# Design review: a minibinder against a Bacteroidota transposase

The starting binder covers a helical surface of the target, an IS204/IS1001/IS1096/IS1165 transposase DDE domain-containing protein from Bacteroidota. This surface combines a hydrophobic patch around a tryptophan, a cluster of basic side chains and an acidic edge.

Target sequence: MDNNNTSTQTIANLYGLDGKKLQRQYRDYLSEFKDWEYLEQSTKWLVYPQNIGKRLSIDEIALSQGELYTVVTNKKAKGRAGSIVAIISGTKSEEVIKYLKKIPEGKRRLVEEITLVMAGGMKLIAKKSFPRAVQVIDRFHVQQLASDTVQDIRVKYRWQALELENEAIKTAKNNNYQYLAEVFSNGDTRKQLLARSRYLLFKSPDKWTSSQKERAGILFKQYPMIKDQS

Starting binder, 75 residues: MSEEIELIKELAKKKGLPDIERKLVLAEKAQKSNDEAIKKMLEHLVRYLEGGDNEEAVDDAEDLVFVAKRKLRSQ

Predicted starting complex, target first:
Amino acid sequence: MDNNNTSTQTIANLYGLDGKKLQRQYRDYLSEFKDWEYLEQSTKWLVYPQNIGKRLSIDEIALSQGELYTVVTNKKAKGRAGSIVAIISGTKSEEVIKYLKKIPEGKRRLVEEITLVMAGGMKLIAKKSFPRAVQVIDRFHVQQLASDTVQDIRVKYRWQALELENEAIKTAKNNNYQYLAEVFSNGDTRKQLLARSRYLLFKSPDKWTSSQKERAGILFKQYPMIKDQS
Amino acid sequence: MSEEIELIKELAKKKGLPDIERKLVLAEKAQKSNDEAIKKMLEHLVRYLEGGDNEEAVDDAEDLVFVAKRKLRSQ
Repeated sequence: MDNNNTSTQTIANLYGLDGKKLQRQYRDYLSEFKDWEYLEQSTKWLVYPQNIGKRLSIDEIALSQGELYTVVTNKKAKGRAGSIVAIISGTKSEEVIKYLKKIPEGKRRLVEEITLVMAGGMKLIAKKSFPRAVQVIDRFHVQQLASDTVQDIRVKYRWQALELENEAIKTAKNNNYQYLAEVFSNGDTRKQLLARSRYLLFKSPDKWTSSQKERAGILFKQYPMIKDQS
Repeated sequence: MSEEIELIKELAKKKGLPDIERKLVLAEKAQKSNDEAIKKMLEHLVRYLEGGDNEEAVDDAEDLVFVAKRKLRSQ
């Protein structure tokens, strides 16, 4: 197995993309190809030169059985009908370039910008297929990846707090006294602090309410690792 | 499929917390792999709903969305 299942999901995990959403999105586009059943090449490549525009994107997508495809889209269409420029089976640069060059060179030279989602071979594909295009690396998900890491840590800490609370309640019951949760200066218990901090960790501090600023201060004091990852 | 998921849906509807049912969609998909962490979170959510701890049940459901999403990404 050549790890076709890992490319889209690994990229999504690394950059915070929902790999299943990407797969559904491309399956929906494939279902709109009314003429695909008449073209034998539809199992290997589909090219729509009329959809080319100034700003394109190259993506990799894995379908349900791990088939990996290279998809070229027109960014102006924003996912609507007519946004697909090419769908090519596989991700080998030489094969993808071969099929993209079925688009007339005059049309390929109209492309001014091409956004690469991430793959070692995409740079070569873009250079050979769209020689005038400025290559833009989509790094928008670097911040999303950091945010996902912070949420993983927060969720782990919340679960630990829940387990400790359950043990404390059990101990209090076994010793015939009432469990009383400790609270922070803002009124949060530890489990509440961790739950109520979920969404402030997605905001920049200048967008926090005064309540969120207070909670963040308590959170970062109690959990320095969350601050270090944010 | 999961007894916990169907019980949570019933309890959430009875308690007027319909957002919890919506938050179970990804966990239901992730539970097809019999993930132990997801199962423990579902069991804990049931205990909160049965105990009338509705704010805590919502908190569990919100974190369950995040955990299930991460589990499905790794599949």

Binder helix 3 rests Met41 and His44 on target Trp159. On helix 4, acidic residues face target Arg154, Arg158, Lys191, Arg196 and Arg198, while Phe66, Arg70 and Arg73 cover the edge around target Asp148 and Asp152. Residue numbers above 75 always belong to the target.

All structures and outcomes here are computed predictions, with no measurements behind them. Each mutant is made from and compared with the baseline, the best design so far.

## Y48F

The model says Y48F weakens the interface, so the edit is dropped. Binder Tyr48, on helix 3, only grazes target Leu162, Glu165 and Lys191. Phenylalanine settles against Leu162, but the binder shifts and its Glu56 changes salt-bridge partner from Lys191 to Arg158. That rearrangement may cost more than the new packing returns.

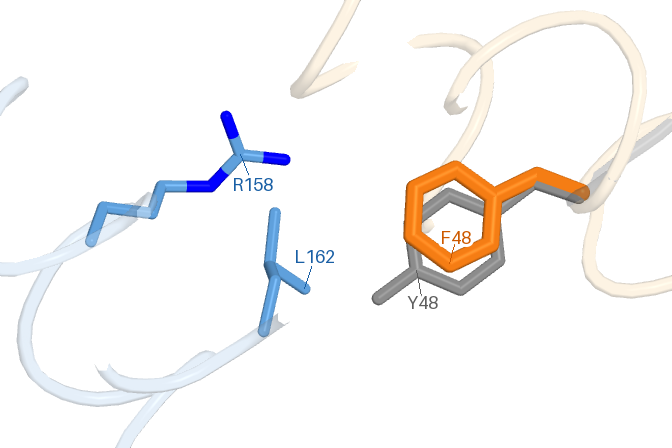
Y48F with the old side chain in gray, the new one in orange, and target Arg158 and Leu162 in blue. Dashes in these pictures mark polar contacts in a single prediction; some don't hold up in repeat predictions, and the text doesn't count them.

## V25P + A37F + H44Q

If tested, V25P + A37F + H44Q is expected to come out ahead, and it becomes the baseline. On helix 3, Phe37 reaches target Val155 and Trp159, where alanine has no lasting contact. Gln44 keeps histidine's packing on Trp159 and Leu162 and adds a hydrogen bond to Asn166. Pro25, on helix 2, finds no steady partner in the shifted pose. Fuller cover of the hydrophobic patch plausibly helps, though no edit is isolated.

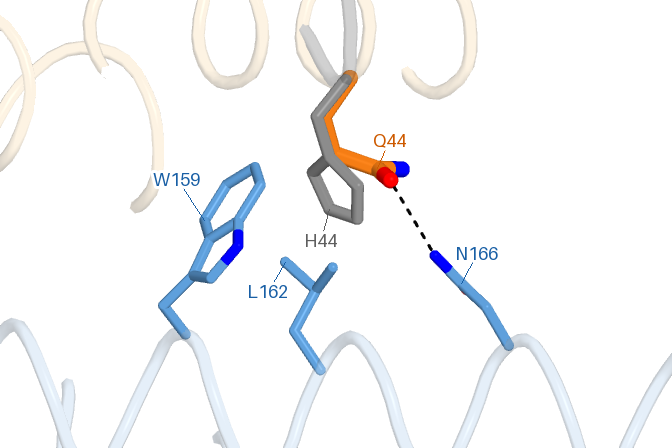
H44Q beside target Trp159, Leu162 and Asn166.

## E56R + D60A + R70M + R73K

Per the run, E56R + D60A + R70M + R73K appears to compromise predicted binding severely, and the baseline stands. The original helix 4 residues all form salt bridges: Glu56 with target Lys191, Asp60 with Arg158, Arg70 with Asp148 and Asp152, and Arg73 with Asp148. The mutant cannot be placed reliably, so its contacts are unknown. Disturbing so much charge pairing at once is a likely cause.

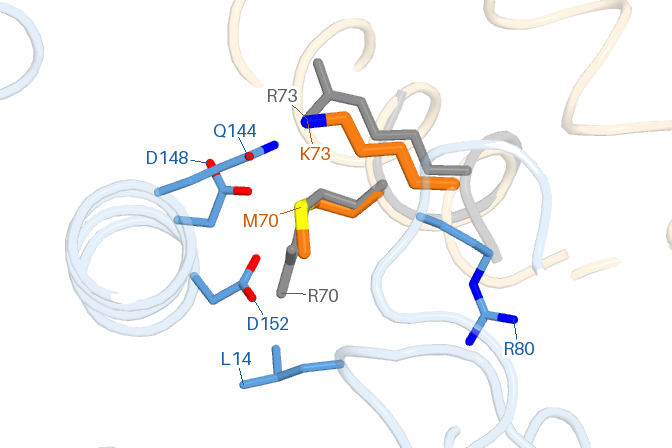
R73K and R70M laid onto the earlier pose, with target Leu14, Arg80, Gln144, Asp148 and Asp152.

## Q31E + N34G + Q44M + K71V

The model says Q31E + N34G + Q44M + K71V weakens the interface, and none of these edits is kept. Binder Met44 retains target Trp159 but loses glutamine's contacts with Leu162 and Asn166, and binder Tyr48 also leaves Leu162. The other edited positions have no stable target contact before or after, which points to position 44 without proving it responsible.

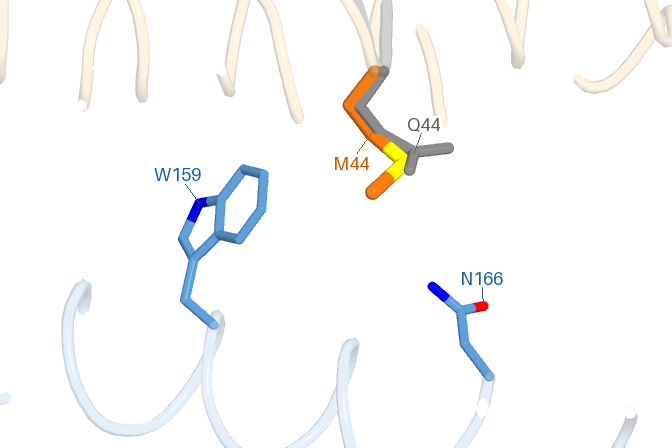
Q44M with target Trp159 and Asn166.

## K40R + E55R + F66Y

K40R + E55R + F66Y is predicted to test level with the baseline, which stays. Binder position 40 trades packing on target Trp159 for a salt bridge to Glu163. Tyr66 keeps most of phenylalanine's packing and hydrogen-bonds to Asp152 and the Asp148 backbone. Arg55, however, brings a positive charge close to target Arg196. Gains and repulsion may cancel in the shifted pose.

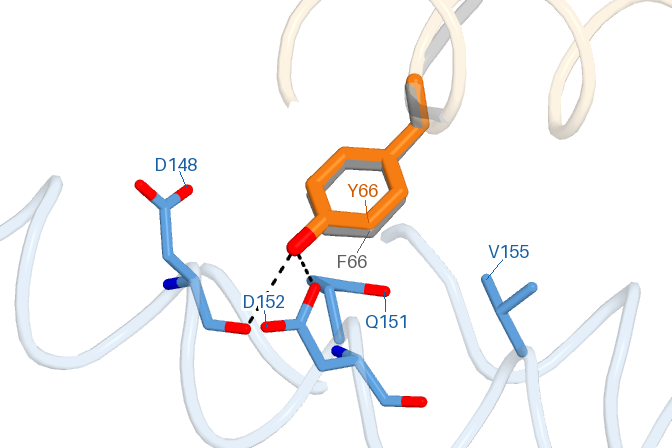
F66Y among target Asp148, Gln151, Asp152 and Val155.

## K71Y

Per the run, K71Y appears to reduce predicted binding and is discarded. Neither lysine nor tyrosine at this helix 4 position holds a target contact. The pose moves, with binder Phe37 leaving target Val155 and binder Glu56 gaining a hydrogen bond to Gln192. The contacts offer no direct explanation.

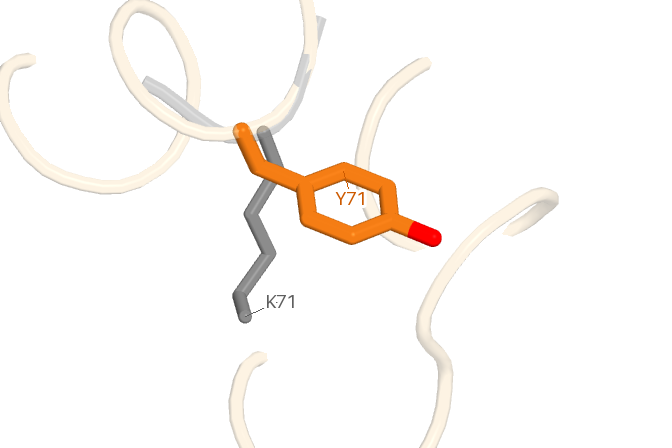
K71Y, with no target residue near enough to draw.

## F66H

The model says F66H strengthens the interface, and the edit is carried forward. Binder His66 still lies against target Asp148 and Gln151, gives up Val155, and replaces packing on Asp152 with a hydrogen bond. A compact polar ring seems to suit this acidic edge. Tyrosine also bonds to Asp152, but its accompanying edits obscure its own effect.

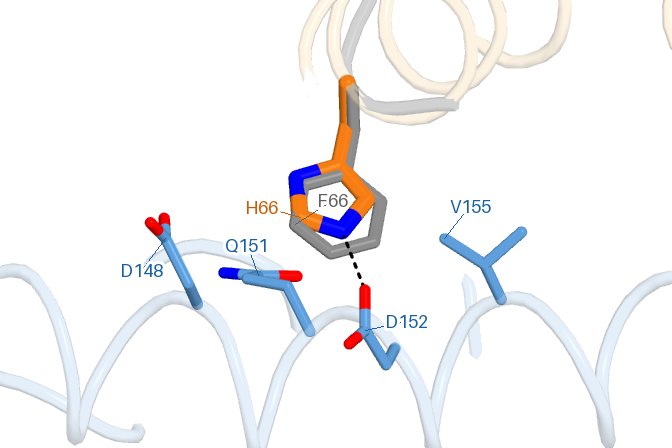
F66H with target Asp148, Gln151, Asp152 and Val155.

## R22F + Q44E + R73Y

If tested, R22F + Q44E + R73Y is expected to fall behind the baseline, so it is set aside. Binder Phe22 gains contact with target Gln65 as the pose shifts. Tyr73 exchanges the Asp148 salt bridge for packing on target Glu60 and Met118, while binder Glu44 keeps Trp159 but loses Leu162 and Asn166. The new aromatic contacts apparently fail to repay these losses.

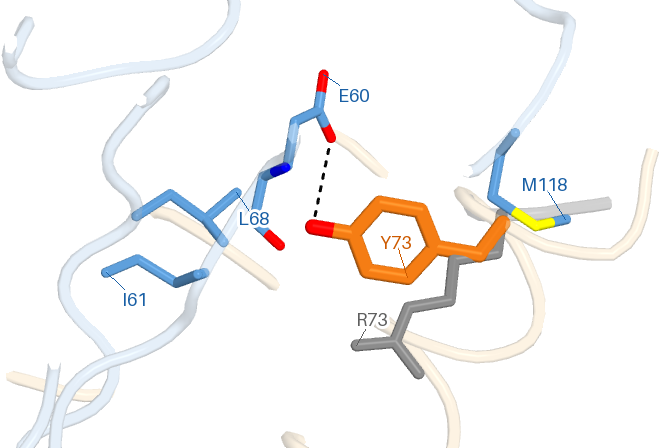
R73Y near target Glu60, Ile61, Leu68 and Met118.

## F37L + E55D + E62D

Per the run, F37L + E55D + E62D appears to compromise modelled binding and is not kept. Binder Leu37 still touches target Trp159, but Asp55 loses the Arg196 salt bridge. Asp62 stays against Arg198 while losing both that salt bridge and the Tyr199 hydrogen bond. The shorter acids may lack reach, although the smaller side chain at 37 and the altered pose could contribute.

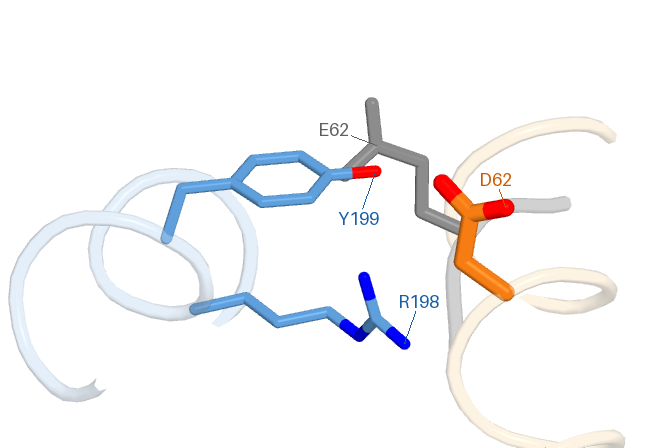
E62D beside target Arg198 and Tyr199.

## D60L

The model says D60L strengthens the interface, making this mutant the baseline. Binder position 60, on helix 4, gives up its salt bridge to target Arg158 and rests against Trp159. In the adjusted pose, binder Glu56 takes up Arg158 and His66 reaches Val155. Leucine probably adds hydrophobic cover while a neighbouring acid satisfies the arginine.

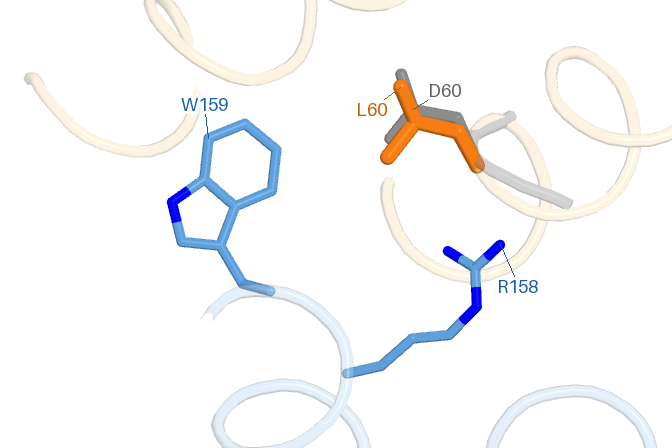
D60L with target Arg158 and Trp159.

## Q44V

Q44V is predicted to test behind the baseline, so glutamine stays. Binder Val44 touches target Trp159 but loses Leu162 and Asn166, and the pose shifts. Methionine and glutamate lose the same contacts, and here the edit stands alone. Glutamine's combination of length and a neutral amide seems to fit this site.

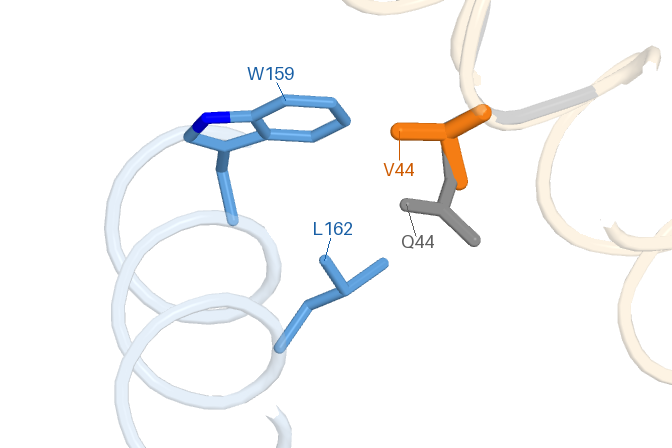
Q44V beside target Trp159 and Leu162.

## R73Q

Per the run, R73Q appears neutral for predicted binding, and the baseline is unchanged. Near the end of helix 4, Arg73 forms a salt bridge with target Asp148, which Gln73 only brushes in a shifted pose. That bridge looks dispensable, perhaps because binder Arg70 also serves the acidic edge.

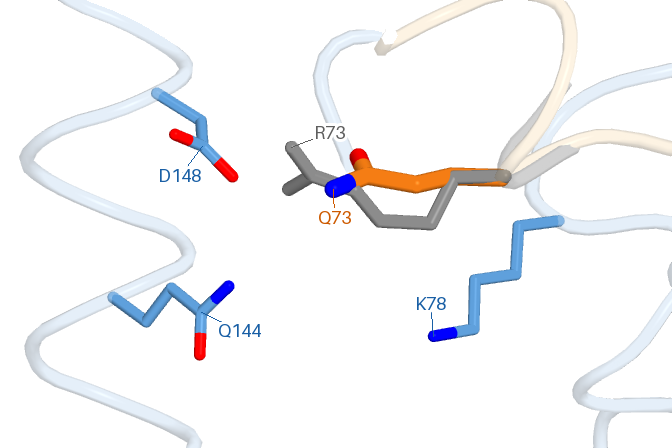
R73Q with target Lys78, Gln144 and Asp148.

## M41I

The model says M41I leaves the interface about as strong as before, and methionine is retained. Both side chains lie against target Trp159 from helix 3, although the pose moves. Hydrophobic contact may matter more here than exact shape.

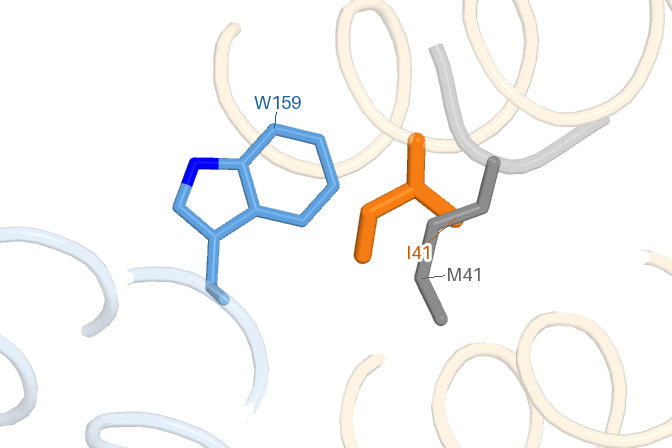
M41I against target Trp159.

## L26F + K29A + E56M + D59S

If tested, L26F + K29A + E56M + D59S is expected to come out ahead, and all four edits enter the baseline. The binder shifts, and helix 2 engages the target's strands. Previously without steady contacts, binder position 26 now meets target Ala62, and position 29 meets target Gly66 and Leu68. Binder Pro25 and Glu28 join this patch.

On helix 4, Met56 trades salt bridges with target Arg158 and Lys191 for packing on Gln192 and Ala195 and a backbone hydrogen bond to Arg158. Position 59 leaves Ala195 and, as serine, hydrogen-bonds to Arg158. Binder Gln44 loses Asn166, and Tyr48 loses Leu162 and Lys191. The wider footprint plausibly outweighs these losses, but the credit belongs to the set.

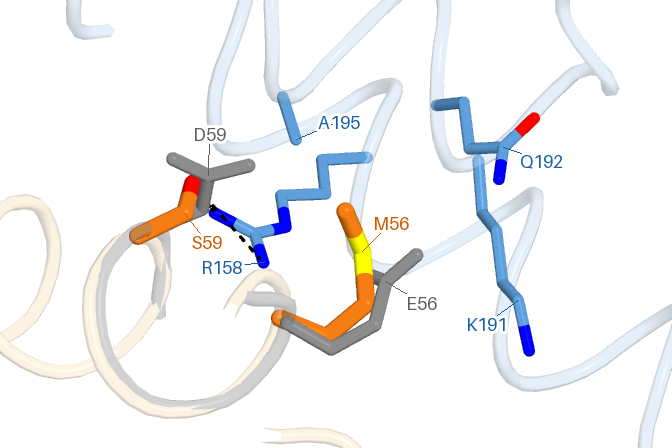
E56M and D59S with target Arg158, Lys191, Gln192 and Ala195.

## E62D

Per the run, E62D alone appears neutral for computed binding and is not adopted. Binder Asp62 loses the salt bridge to target Arg198 but keeps its packing there and the Tyr199 hydrogen bond. This suggests that the setback with F37L + E55D + E62D depends on the other edits or on their combination.

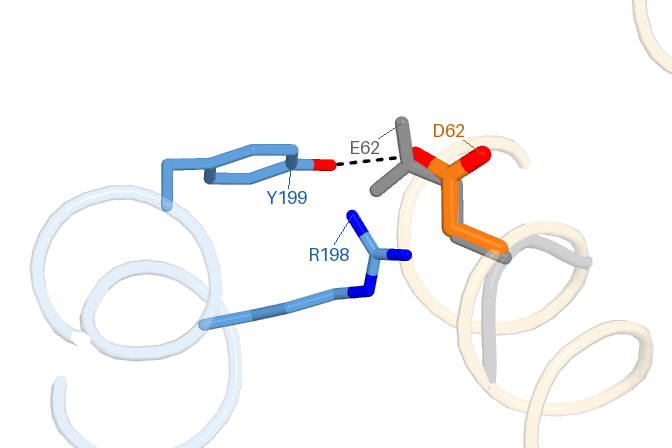
E62D with target Arg198 and Tyr199.

## N34G

The model says N34G leaves the interface intact, and the baseline stays. This binder loop position has no lasting target contact as either residue. Nearby binder Lys32 gains a hydrogen bond to the backbone of target Gln65, without evident benefit.

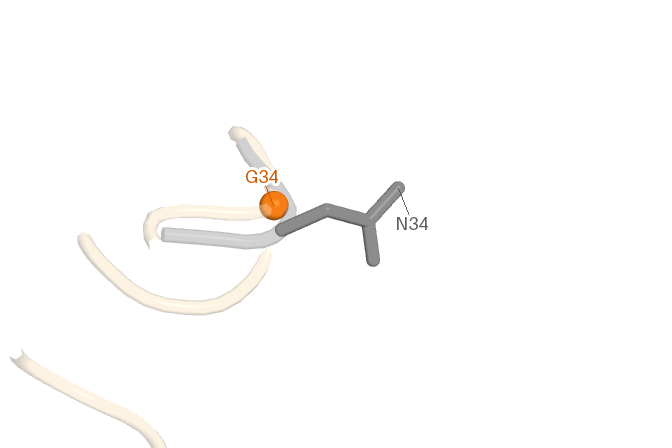
N34G, with no target residue within drawing distance.

## The resulting design

The best design carries V25P + L26F + K29A + A37F + H44Q + E56M + D59S + D60L + F66H. It is predicted to bind far better than the start, and its interface is modelled with confidence.

Final sequence: MSEEIELIKELAKKKGLPDIERKLPFAEAAQKSNDEFIKKMLEQLVRYLEGGDNEMAVSLAEDLVHVAKRKLRSQ

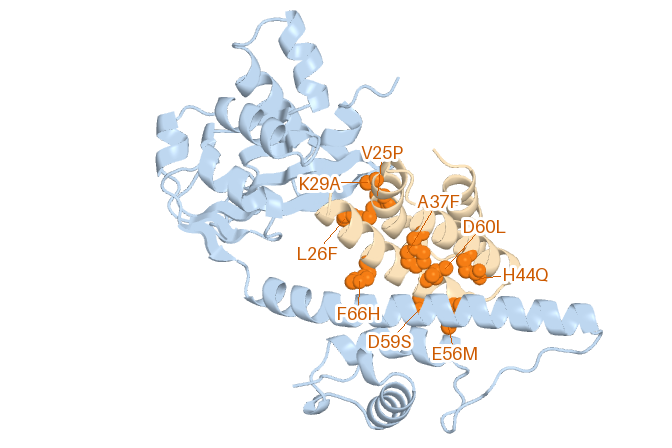
The whole final complex, with the target pale blue, the binder pale orange and side chains that differ from the start as orange spheres.

## What this target wants

The predictions favor hydrophobic cover around target Trp159, supplied by binder Phe37 and either methionine or isoleucine at 41, with Gln44 extending to Leu162. They prefer leucine to aspartate at binder position 60, which ends up against Arg158. On helix 2, Pro25, Phe26, Glu28 and Ala29 cover the target's strand region, although they are supported only as a group.

Along helix 4, the favored design holds the basic cluster with acids at 55, 62 and 63, alongside Met56 and Ser59. Binder Asp63 pairs with target Arg154, Arg158 and Arg198 and looks central, but is never varied. The acidic edge is best met by a small polar ring at 66, with Arg70 nearby, while position 73 tolerates glutamine.

The predictions argue against valine at binder position 44, and less directly against methionine or glutamate there. They also disfavor phenylalanine at 48, tyrosine at 71 and, above all, disrupting charge pairs at both ends of helix 4 together.